Scientist: The target is a helix-turn-helix transcriptional regulator from Macrococcus: MDLIKPPNLKLKQYMIEHDIKQKELAKVLGITQSLFSQKINENRSTFSLEEVRLLCAYLGLNMHEYFFEENVPKLGLKIKED

The starting binder is an antibody Fv: VH: QVQLQESGAEVMKPGASVKISCKATGYTSNKLFIEWVKQRPGHGLEWIGEIVMLFWYTYYNEKFKGKATFTADTSSNTAYMQLSSLTSEDSAVYYCARMFTSPGYWGQGTTLTVSS VL: DIELTQSPATLSVTPGDSVSLSCRASQSIEDDLHWYQQKSHESPRLLIKYATRLISGIPSRFSGSGSGTDFTLSINSVETEDFGMYFCQQVDDNPNTFGGGTKLEIK

Structure prediction before any mutation:
């Protein structure tokens, strides 16, 4: 059971499944890859609403599903493997 | 399946302007990211720039600033590129493309001929 | 702008030969390189993204290698439908420039 979830997990999973690099999405947002990494990991930065709208428009994603369904507080935990 | 359908071939006189269309069909994403590419024999492929239809986000290669202008009609999922002040160097095949996903998608190309 | 130099300009081969096409970048672009095929009177088709990642539906005889500045597209046992132009494109920085192309033609 996961007690802590990484930020933007659905987006990260989508990027892995579709071979989408952070550089590609950073280009869409007009920011550096370093800043994109900070935003996607919520390391002293987060995506603005405009950035969320741009990412969802570019990728064809449902904004509510990928950015607003996470009502569980962010928790730190290593994933248990069976 | 996604298809990008460009407008037909054009023959234009120097000094005129032309507007090339690129209509996306077969996919529900009405928030298209469209890139534009120029191809001339001997000059290969040149990236002109890009547009995100929904947010009016555009970026132009400096080489084409002032030459190309991107617009869009989100209700018809159509992107447009206008080329102004045409010269013989603008004679080329112009592609619209959607390269953000795998596989990428390219229009069939629009041949522009500029001659007196 | 990042320049991409493709070599050779033309490569003449017999079906069944294995070939390698080169693309060299003027500065490091990591693995941010795509390969395209363009047959006569057709639009380009993406073969490989990010230097090595074969696009779904592209035959496995195509492969890509390299990183940094030197990249190679390999075709193992060329088939008749493989003749045409091959372009590389860098996607590391805007403008996303293309190489000049390599023409693969029948000997």
């Amino acid at each position: 059971m996961d007690l802590i979830k990484p930020p933007n997990l659905k987006l990260k999973q989508y990027m892995i499944e579709h071979d989408i690099k952070q550089k590609e999405l950073a280009k869409v947002l007009g920011i550096t890859q370093s800043l994109f990494s900070q935003k996607i990991n919520e390391n002293r930065s987060t995506f603005s609403l405009e950035e969320v709208r741009l990412l969802c428009a570019y990728l064809g994603l449902n904004m509510h599903e990928y950015f607003f369904e996470e009502n569980v507080p962010k928790l730190g935990l290593k994933i248990k493997e069976d | 399946q996604v298809q990008l359908q460009e407008s037909g071939a054009e023959v234009m006189k120097p000094g005129a302007s032309v507007k090339i269309s690129c209509k996306a069909t077969g996919y529900t994403s009405n928030k298209l990211f469209i890139e534009w590419v120029k191809q001339r024999p001997g000059h290969g492929l040149e990236w002109i720039g890009e547009i995100v239809m929904l947010f009016w986000y555009t970026y132009y290669n400096e080489k084409f600033k002032g030459k190309a202008t991107f617009t869009a009609d989100t209700s018809s999922n159509t992107a447009y590129m206008q080329l102004s002040s045409l010269t013989s160097e603008d004679s080329a095949v112009y592609y619209c493309a959607r390269m953000f996903t795998s596989p990428g998608y390219w229009g069939q190309g629009t041949t522009l001929t500029v001659s007196s | 702008d990042i320049e991409l130099t493709q070599s050779p300009a033309t490569l003449s081969v017999t079906p069944g030969d294995s070939v390698s096409l080169s693309c060299r970048a003027s500065q490091s672009i990591e693995d941010d390189l795509h390969w395209y095929q363009q047959k006569s009177h057709e639009s380009p088709r993406l073969l490989i993204k990010y230097a090595t990642r074969l696009i779904s539906g592209i035959p496995s005889r195509f492969s890509g290698s390299g990183s940094g500045t030197d990249f190679t597209l390999s075709i193992n046992s060329v088939e008749t439908e493989d003749f045409g132009m091959y372009f590389c494109q860098q996607v590391d920085d805007n403008p996303n420039t293309f190489g000049g192309g390599t023409k693969l033609e029948i000997k």

Which site are we looking at?

Colleague: It takes in H18, K23, E24, A26, K27, V28, L29, L54, A57, Y58 and L59 in helices, and D19, I20, K21 and G30 in loops. Target residues carry no prefix, while H: and L: mark the binder's heavy and light chains, each numbered sequentially. All structures and binding effects here are computed, not measured. The starting design, our running best to begin with, has no reliable placement on the target.

Scientist: What does the first step, L:D31G in CDR-L1, do?

Colleague: Predicted affinity falls. Glycine removes a negative charge and frees the backbone, but neither version docks convincingly, so no contact explains the drop.

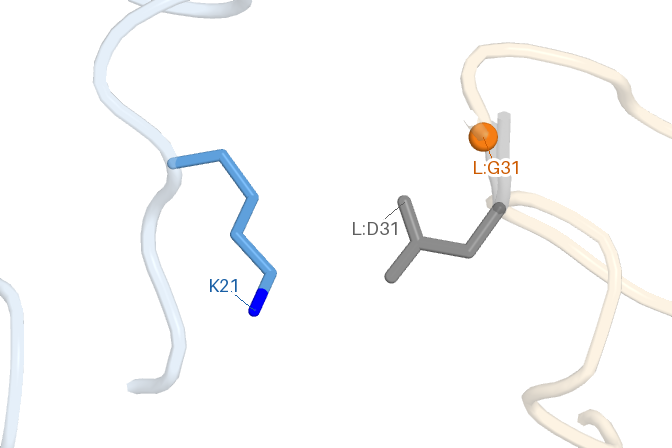
L:D31G is shown with target K21, with the old side chain gray, the new one orange and target residues blue. Dashes in these pictures mark polar contacts in a single prediction; the description keeps to bonds found in a majority of the models.

Scientist: And H:K31S/L:D32P, in CDR-H1 and CDR-L1?

Colleague: That pair is predicted to bind more weakly. Two charges go and proline constrains the light-chain loop. With the pose still uncertain, neither change can be singled out.

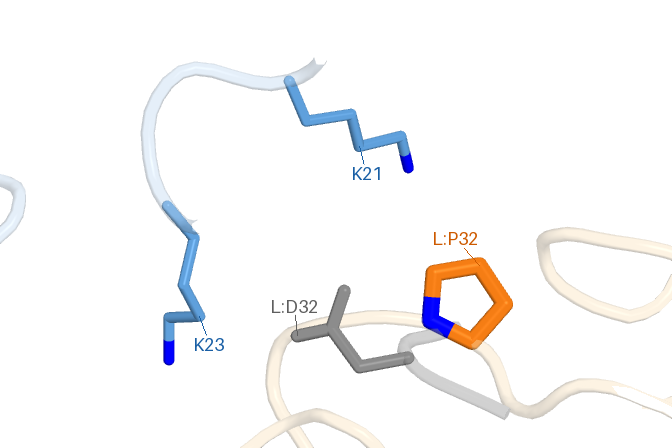
L:D32P appears with target K21 and K23.

Scientist: What about L:D32Q alone?

Colleague: Predicted affinity falls again. Glutamine is polar but neutral, so the aspartate's charge may matter, though there is no dependable pose to show how.

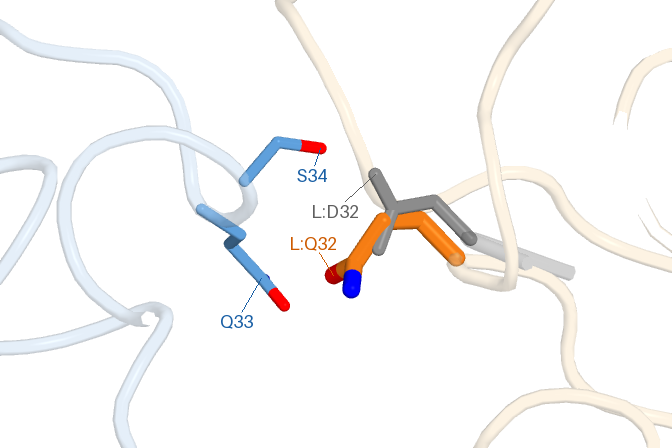
L:D32Q is drawn with target Q33 and S34, the old binder laid onto the new pose.

Scientist: How does L:D31E/L:N96S fare?

Colleague: It is predicted to bind more weakly. The CDR-L1 acid gets longer and the CDR-L3 side chain shorter, but the placement stays unresolved and the cause is unclear.

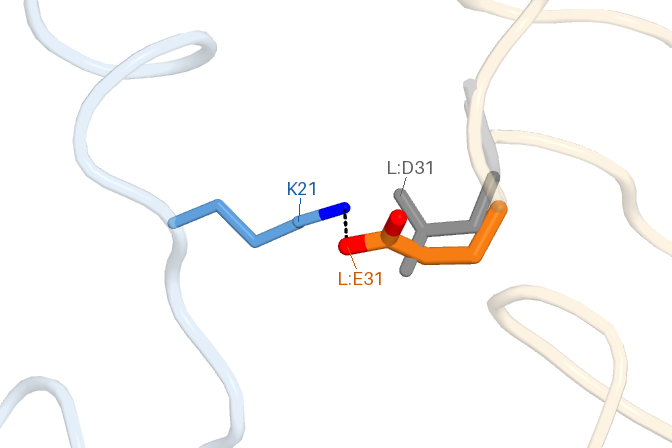
This view shows L:D31E and target K21.

Scientist: Suppose we take H:Y57A, in CDR-H2.

Colleague: Predicted affinity stays about level. Without a settled pose, that says little about what the aromatic ring could contribute in a docked binder.

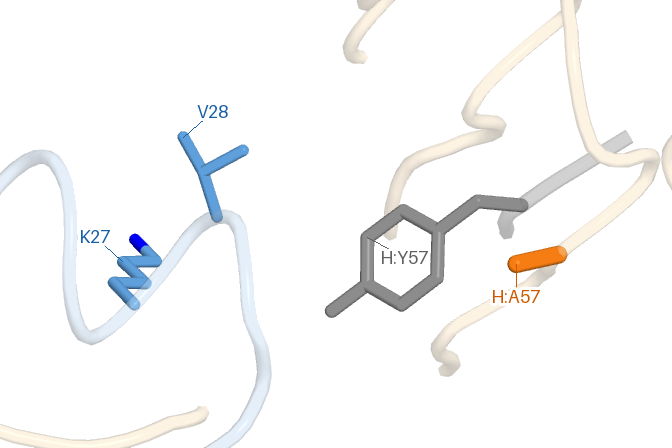
H:Y57A is shown with target K27 and V28.

Scientist: What happens with H:K31F?

Colleague: There is no real change in predicted affinity. Trading a flexible positive side chain for a hydrophobic ring leaves the docking as uncertain as before.

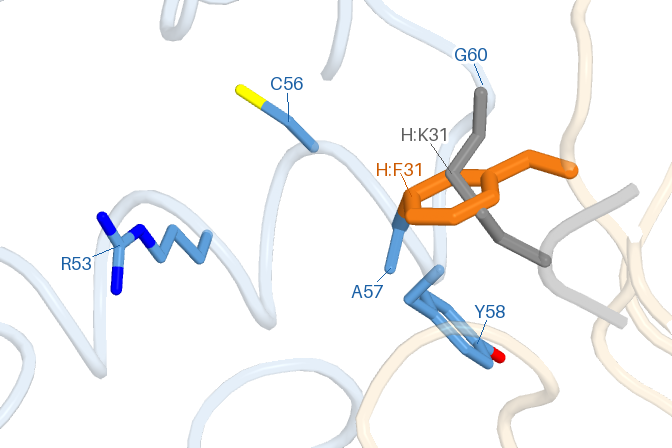
H:K31F appears with target R53, C56, A57, Y58 and G60.

Scientist: And L:N96Y?

Colleague: It is predicted to bind about as well as the start. The larger side chain in CDR-L3 brings no contact we can trust.

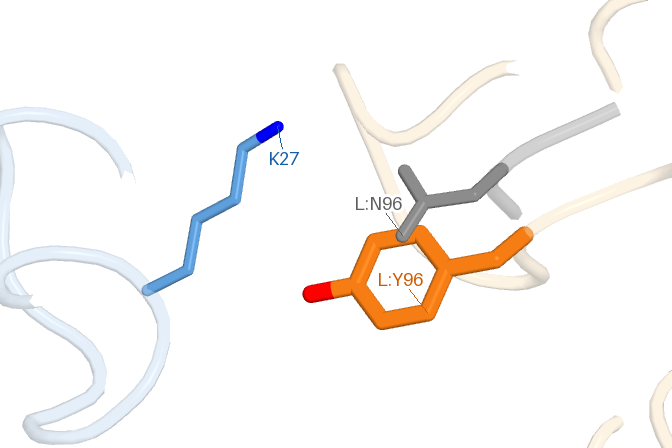
The close-up covers L:N96Y and target K27.

Scientist: What comes of H:K31R/L:K49R, the second being a framework change?

Colleague: Predicted affinity holds roughly steady. Both swaps keep a positive charge, and the pose remains undefined. The starting design is still the running best.

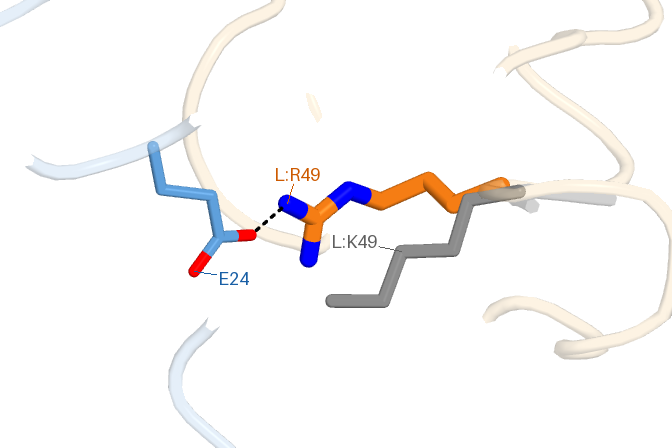
L:K49R is drawn with target E24, the old binder laid onto the new pose.

Scientist: How about H:F55N, in CDR-H2?

Colleague: Predicted affinity rises, and this becomes the running best. Where the phenylalanine version had no settled pose, the asparagine hydrogen-bonds to the backbone of V28. A phenyl ring cannot make that bond, so a small polar side chain plausibly helps anchor the loop. Other contacts now become readable too: L:D31 forms a salt bridge with K21, L:D32 with K21 and K23, and H:L54 rests against A57 and Y58.

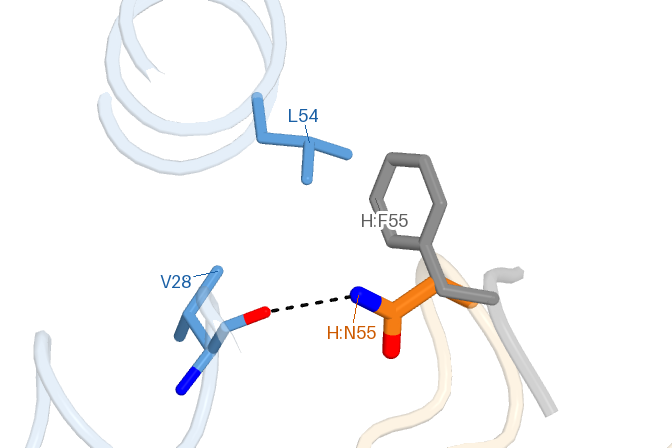
H:F55N is shown with target V28 and L54, the old binder laid onto the new pose.

Scientist: Building on that, what does H:N55I/L:D31N do?

Colleague: It is predicted to bind far more weakly, and the defined pose is lost. Isoleucine's side chain cannot hydrogen-bond to the V28 backbone, and neutral asparagine cannot keep the salt bridge to K21. Either loss could matter, and this step cannot separate them.

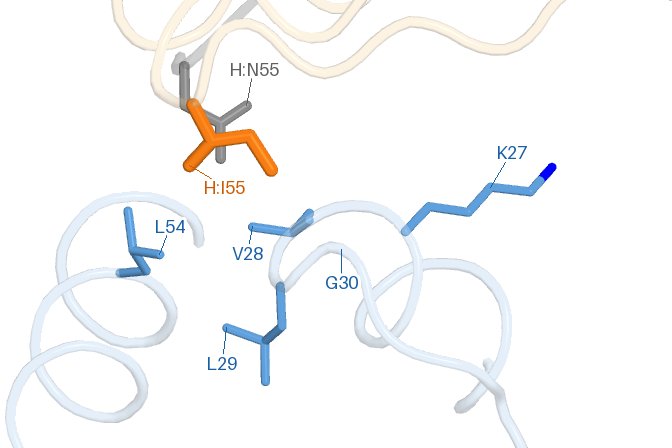
H:N55I appears with target K27, V28, L29, G30 and L54, the variant laid onto the earlier design's pose.

Scientist: And H:N30D/H:L54N?

Colleague: Predicted affinity falls. In the running best, H:N30 in CDR-H1 only grazes A57 and Y58, while H:L54 in CDR-H2 packs against both. The variant has no reliable pose. Putting a charge and a polar amide beside that largely nonpolar patch may be costly, though their shares are unknown.

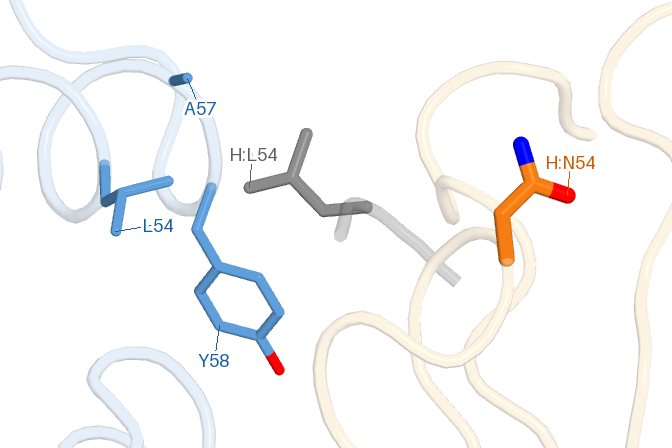
H:L54N is drawn with target L54, A57 and Y58, the variant laid onto the earlier design's pose.

Scientist: What about H:K31V/H:F100R, which involves CDR-H3?

Colleague: The pair is predicted to bind more weakly. H:K31 lay against Y58, whereas the shorter valine just brushes A57, and H:L54 loses its hold on Y58 too. H:F100 had no consistent contact. Arginine there reaches K27, but brings two positive charges close together. Repulsion and the lost packing are both plausible causes.

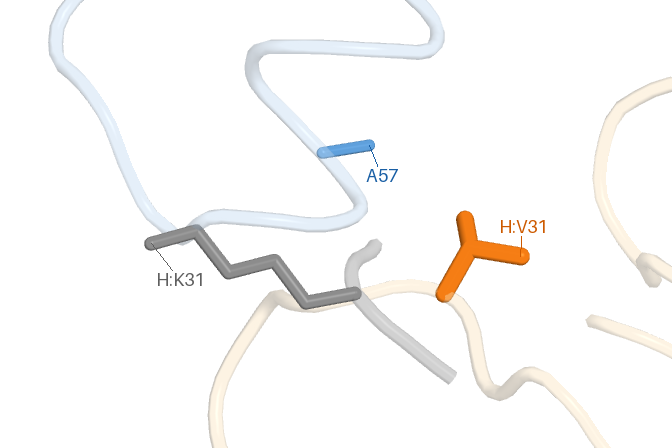
H:K31V is shown with target A57, the old binder laid onto the new pose.

Scientist: How does L:D32W/L:Y50F turn out?

Colleague: Predicted affinity drops, and the docking becomes uncertain. L:D32 paired with K21 and K23, and L:Y50 in CDR-L2 leaned on K21. Phenylalanine keeps the ring, but tryptophan cannot replace the salt bridges. That makes the lost acid the likelier cause, although the changes come together.

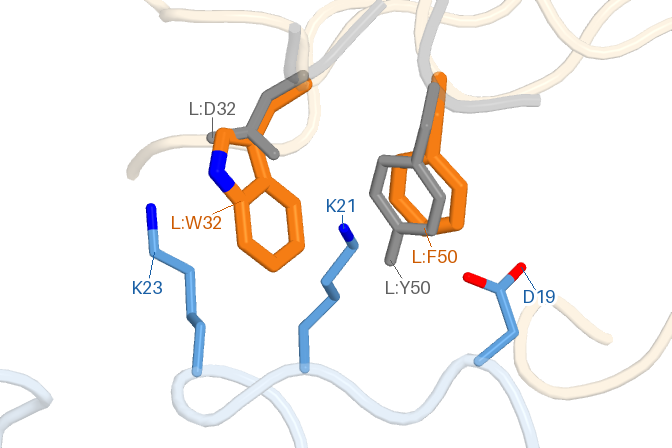
L:D32W and L:Y50F appear with target D19, K21 and K23.

Scientist: What does H:L54W/H:F100Y give?

Colleague: It is predicted to bind more weakly. The pose shifts, with tryptophan lying against target E50 and L54 instead of the leucine's partners, A57 and Y58. The tyrosine gains packing against E24 and K27 and a hydrogen bond to K27.

Elsewhere, H:N55 moves its backbone hydrogen bond from V28 to L29. H:T101 picks up Y58 and L:D32 packs against K23, but H:K31 leaves Y58 and H:F33 leaves K27. The new contacts apparently do not make up for the old arrangement.

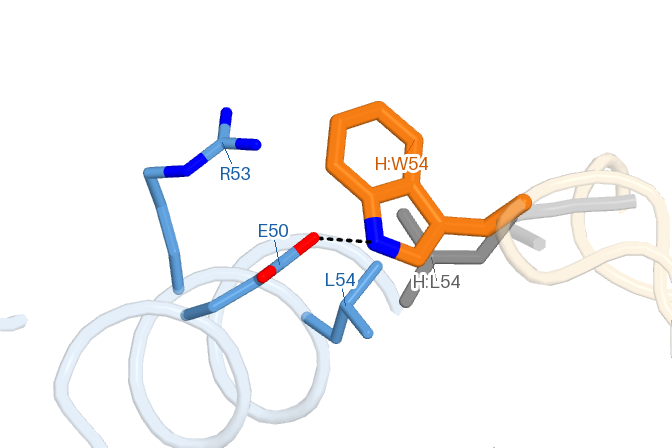
H:L54W is drawn with target E50, R53 and L54, the old binder laid onto the new pose.

Scientist: And H:N30H?

Colleague: Predicted affinity is essentially unchanged. Histidine skims A57 and Y58 just as asparagine does, which suggests that this position contributes little in the current pose.

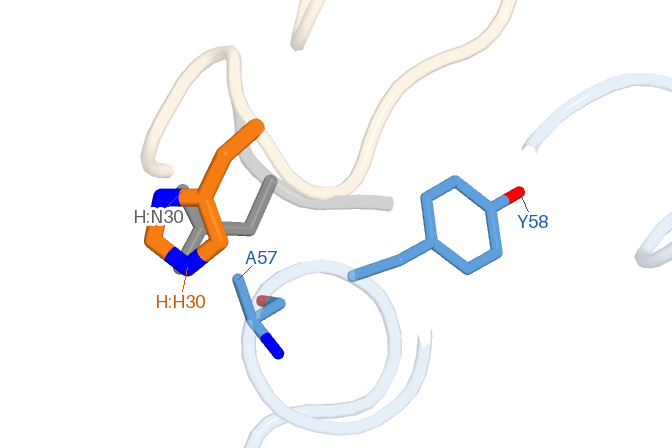
This view shows H:N30H with target A57 and Y58.

Scientist: What does H:F100Y do by itself?

Colleague: It is predicted to bind about as tightly as the running best, which stays in place. Tyrosine packs against E24 and hydrogen-bonds to K27, where phenylalanine had no lasting partner, yet those contacts bring no clear gain. Since this change is neutral alone, the earlier paired loss probably involves H:L54W, perhaps because tryptophan is too bulky for the leucine's place.

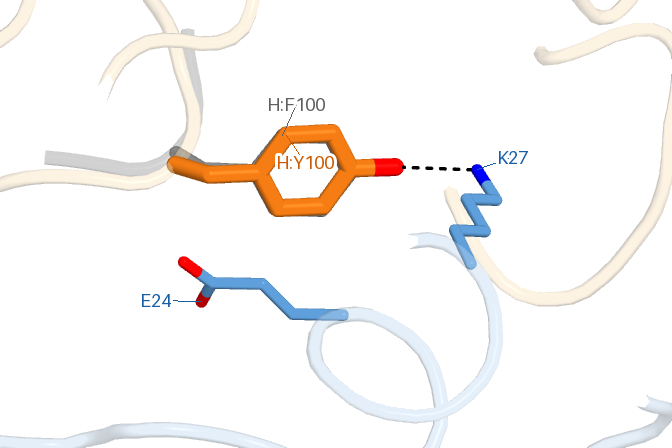
H:F100Y appears with target E24 and K27.

Scientist: What about L:D32Q, now with H:F55N present?

Colleague: Predicted affinity falls, as it did in the starting design. The aspartate bridged K21 and K23, and with glutamine no dependable pose remains. This single change supports the inference that those lysines need a negative partner here. It also fits the losses in the pairs containing proline or tryptophan at this position.

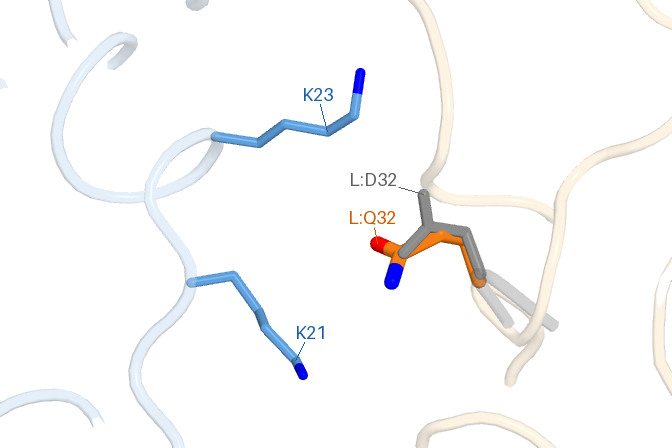
L:D32Q is shown with target K21 and K23.

Scientist: And H:K31R/H:S102K?

Colleague: Predicted affinity rises sharply, making this the running best. H:K31 simply packed against Y58. Arginine keeps that contact and adds packing against I20, a salt bridge to E24 and hydrogen bonds to the backbones of H18 and D19, while its own backbone bonds to that of Y58. In CDR-H3, H:S102 had no steady partner, but lysine forms a salt bridge with D19. H:N30 also settles against Y58.

Arginine's long stem and several hydrogen-bond donors seem suited to this mixed nonpolar and acidic surface. Still, neither change is tested alone, so the credit belongs to the pair. H:K31R brought no gain alongside L:K49R in the undocked starting design, so its value may depend on the surrounding changes.

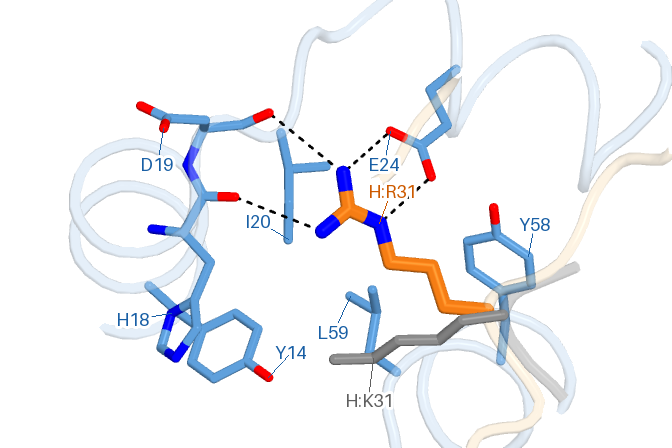
H:K31R is drawn with target Y14, H18, D19, I20, E24, Y58 and L59.

Scientist: Which design is best overall?

Colleague: The one carrying H:K31R/H:F55N/H:S102K. It has a well-defined modelled interface and is predicted to bind far more tightly than the start. Its sequence is: VH: QVQLQESGAEVMKPGASVKISCKATGYTSNRLFIEWVKQRPGHGLEWIGEIVMLNWYTYYNEKFKGKATFTADTSSNTAYMQLSSLTSEDSAVYYCARMFTKPGYWGQGTTLTVSS VL: DIELTQSPATLSVTPGDSVSLSCRASQSIEDDLHWYQQKSHESPRLLIKYATRLISGIPSRFSGSGSGTDFTLSINSVETEDFGMYFCQQVDDNPNTFGGGTKLEIK

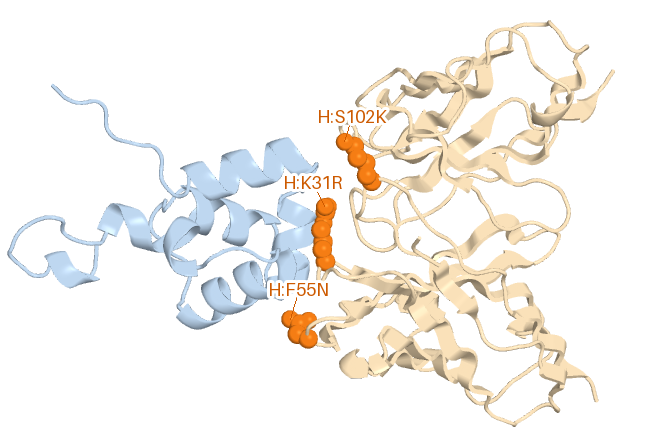
The whole final complex is shown with the target pale blue, the binder pale orange and the side chains that differ from the start as orange spheres.

Scientist: So what does this target want from a binder?

Colleague: The predictions favor charges matched to each part of the site. L:D31, L:D32 and L:D92 supply acids for K21 and K23, and H:E50 supplies one for K27. Among these, the evidence is clearest for L:D32. The target's own acids take long positive side chains, with H:R31 meeting E24, and H:K102, L:K49 and L:R53 meeting D19.

They also favor hydrogen bonds to the target's backbone, above all from a small polar residue at H:55 to V28. H:R31 adds bonds to H18, D19 and Y58, H:N30 to A57, and H:Y59 to K27.

Nonpolar packing completes the modelled interface. A medium-sized hydrophobic residue, leucine, suits H:54 against A57 and Y58. H:F33 covers E24, K27, V28 and Y58, H:Y57 lies along V28 to G30, H:F100 meets E24, and L:Y50 rests on K21. Several of these positions are never varied in the docked design, so their importance is inferred from contacts alone.

The predictions argue against removing the CDR-L1 acids or placing a hydrophobic side chain at H:55. More tentatively, since the evidence comes from paired changes, they disfavor a polar or very bulky residue at H:54, a short one at H:31, and a positive charge at H:100 beside K27.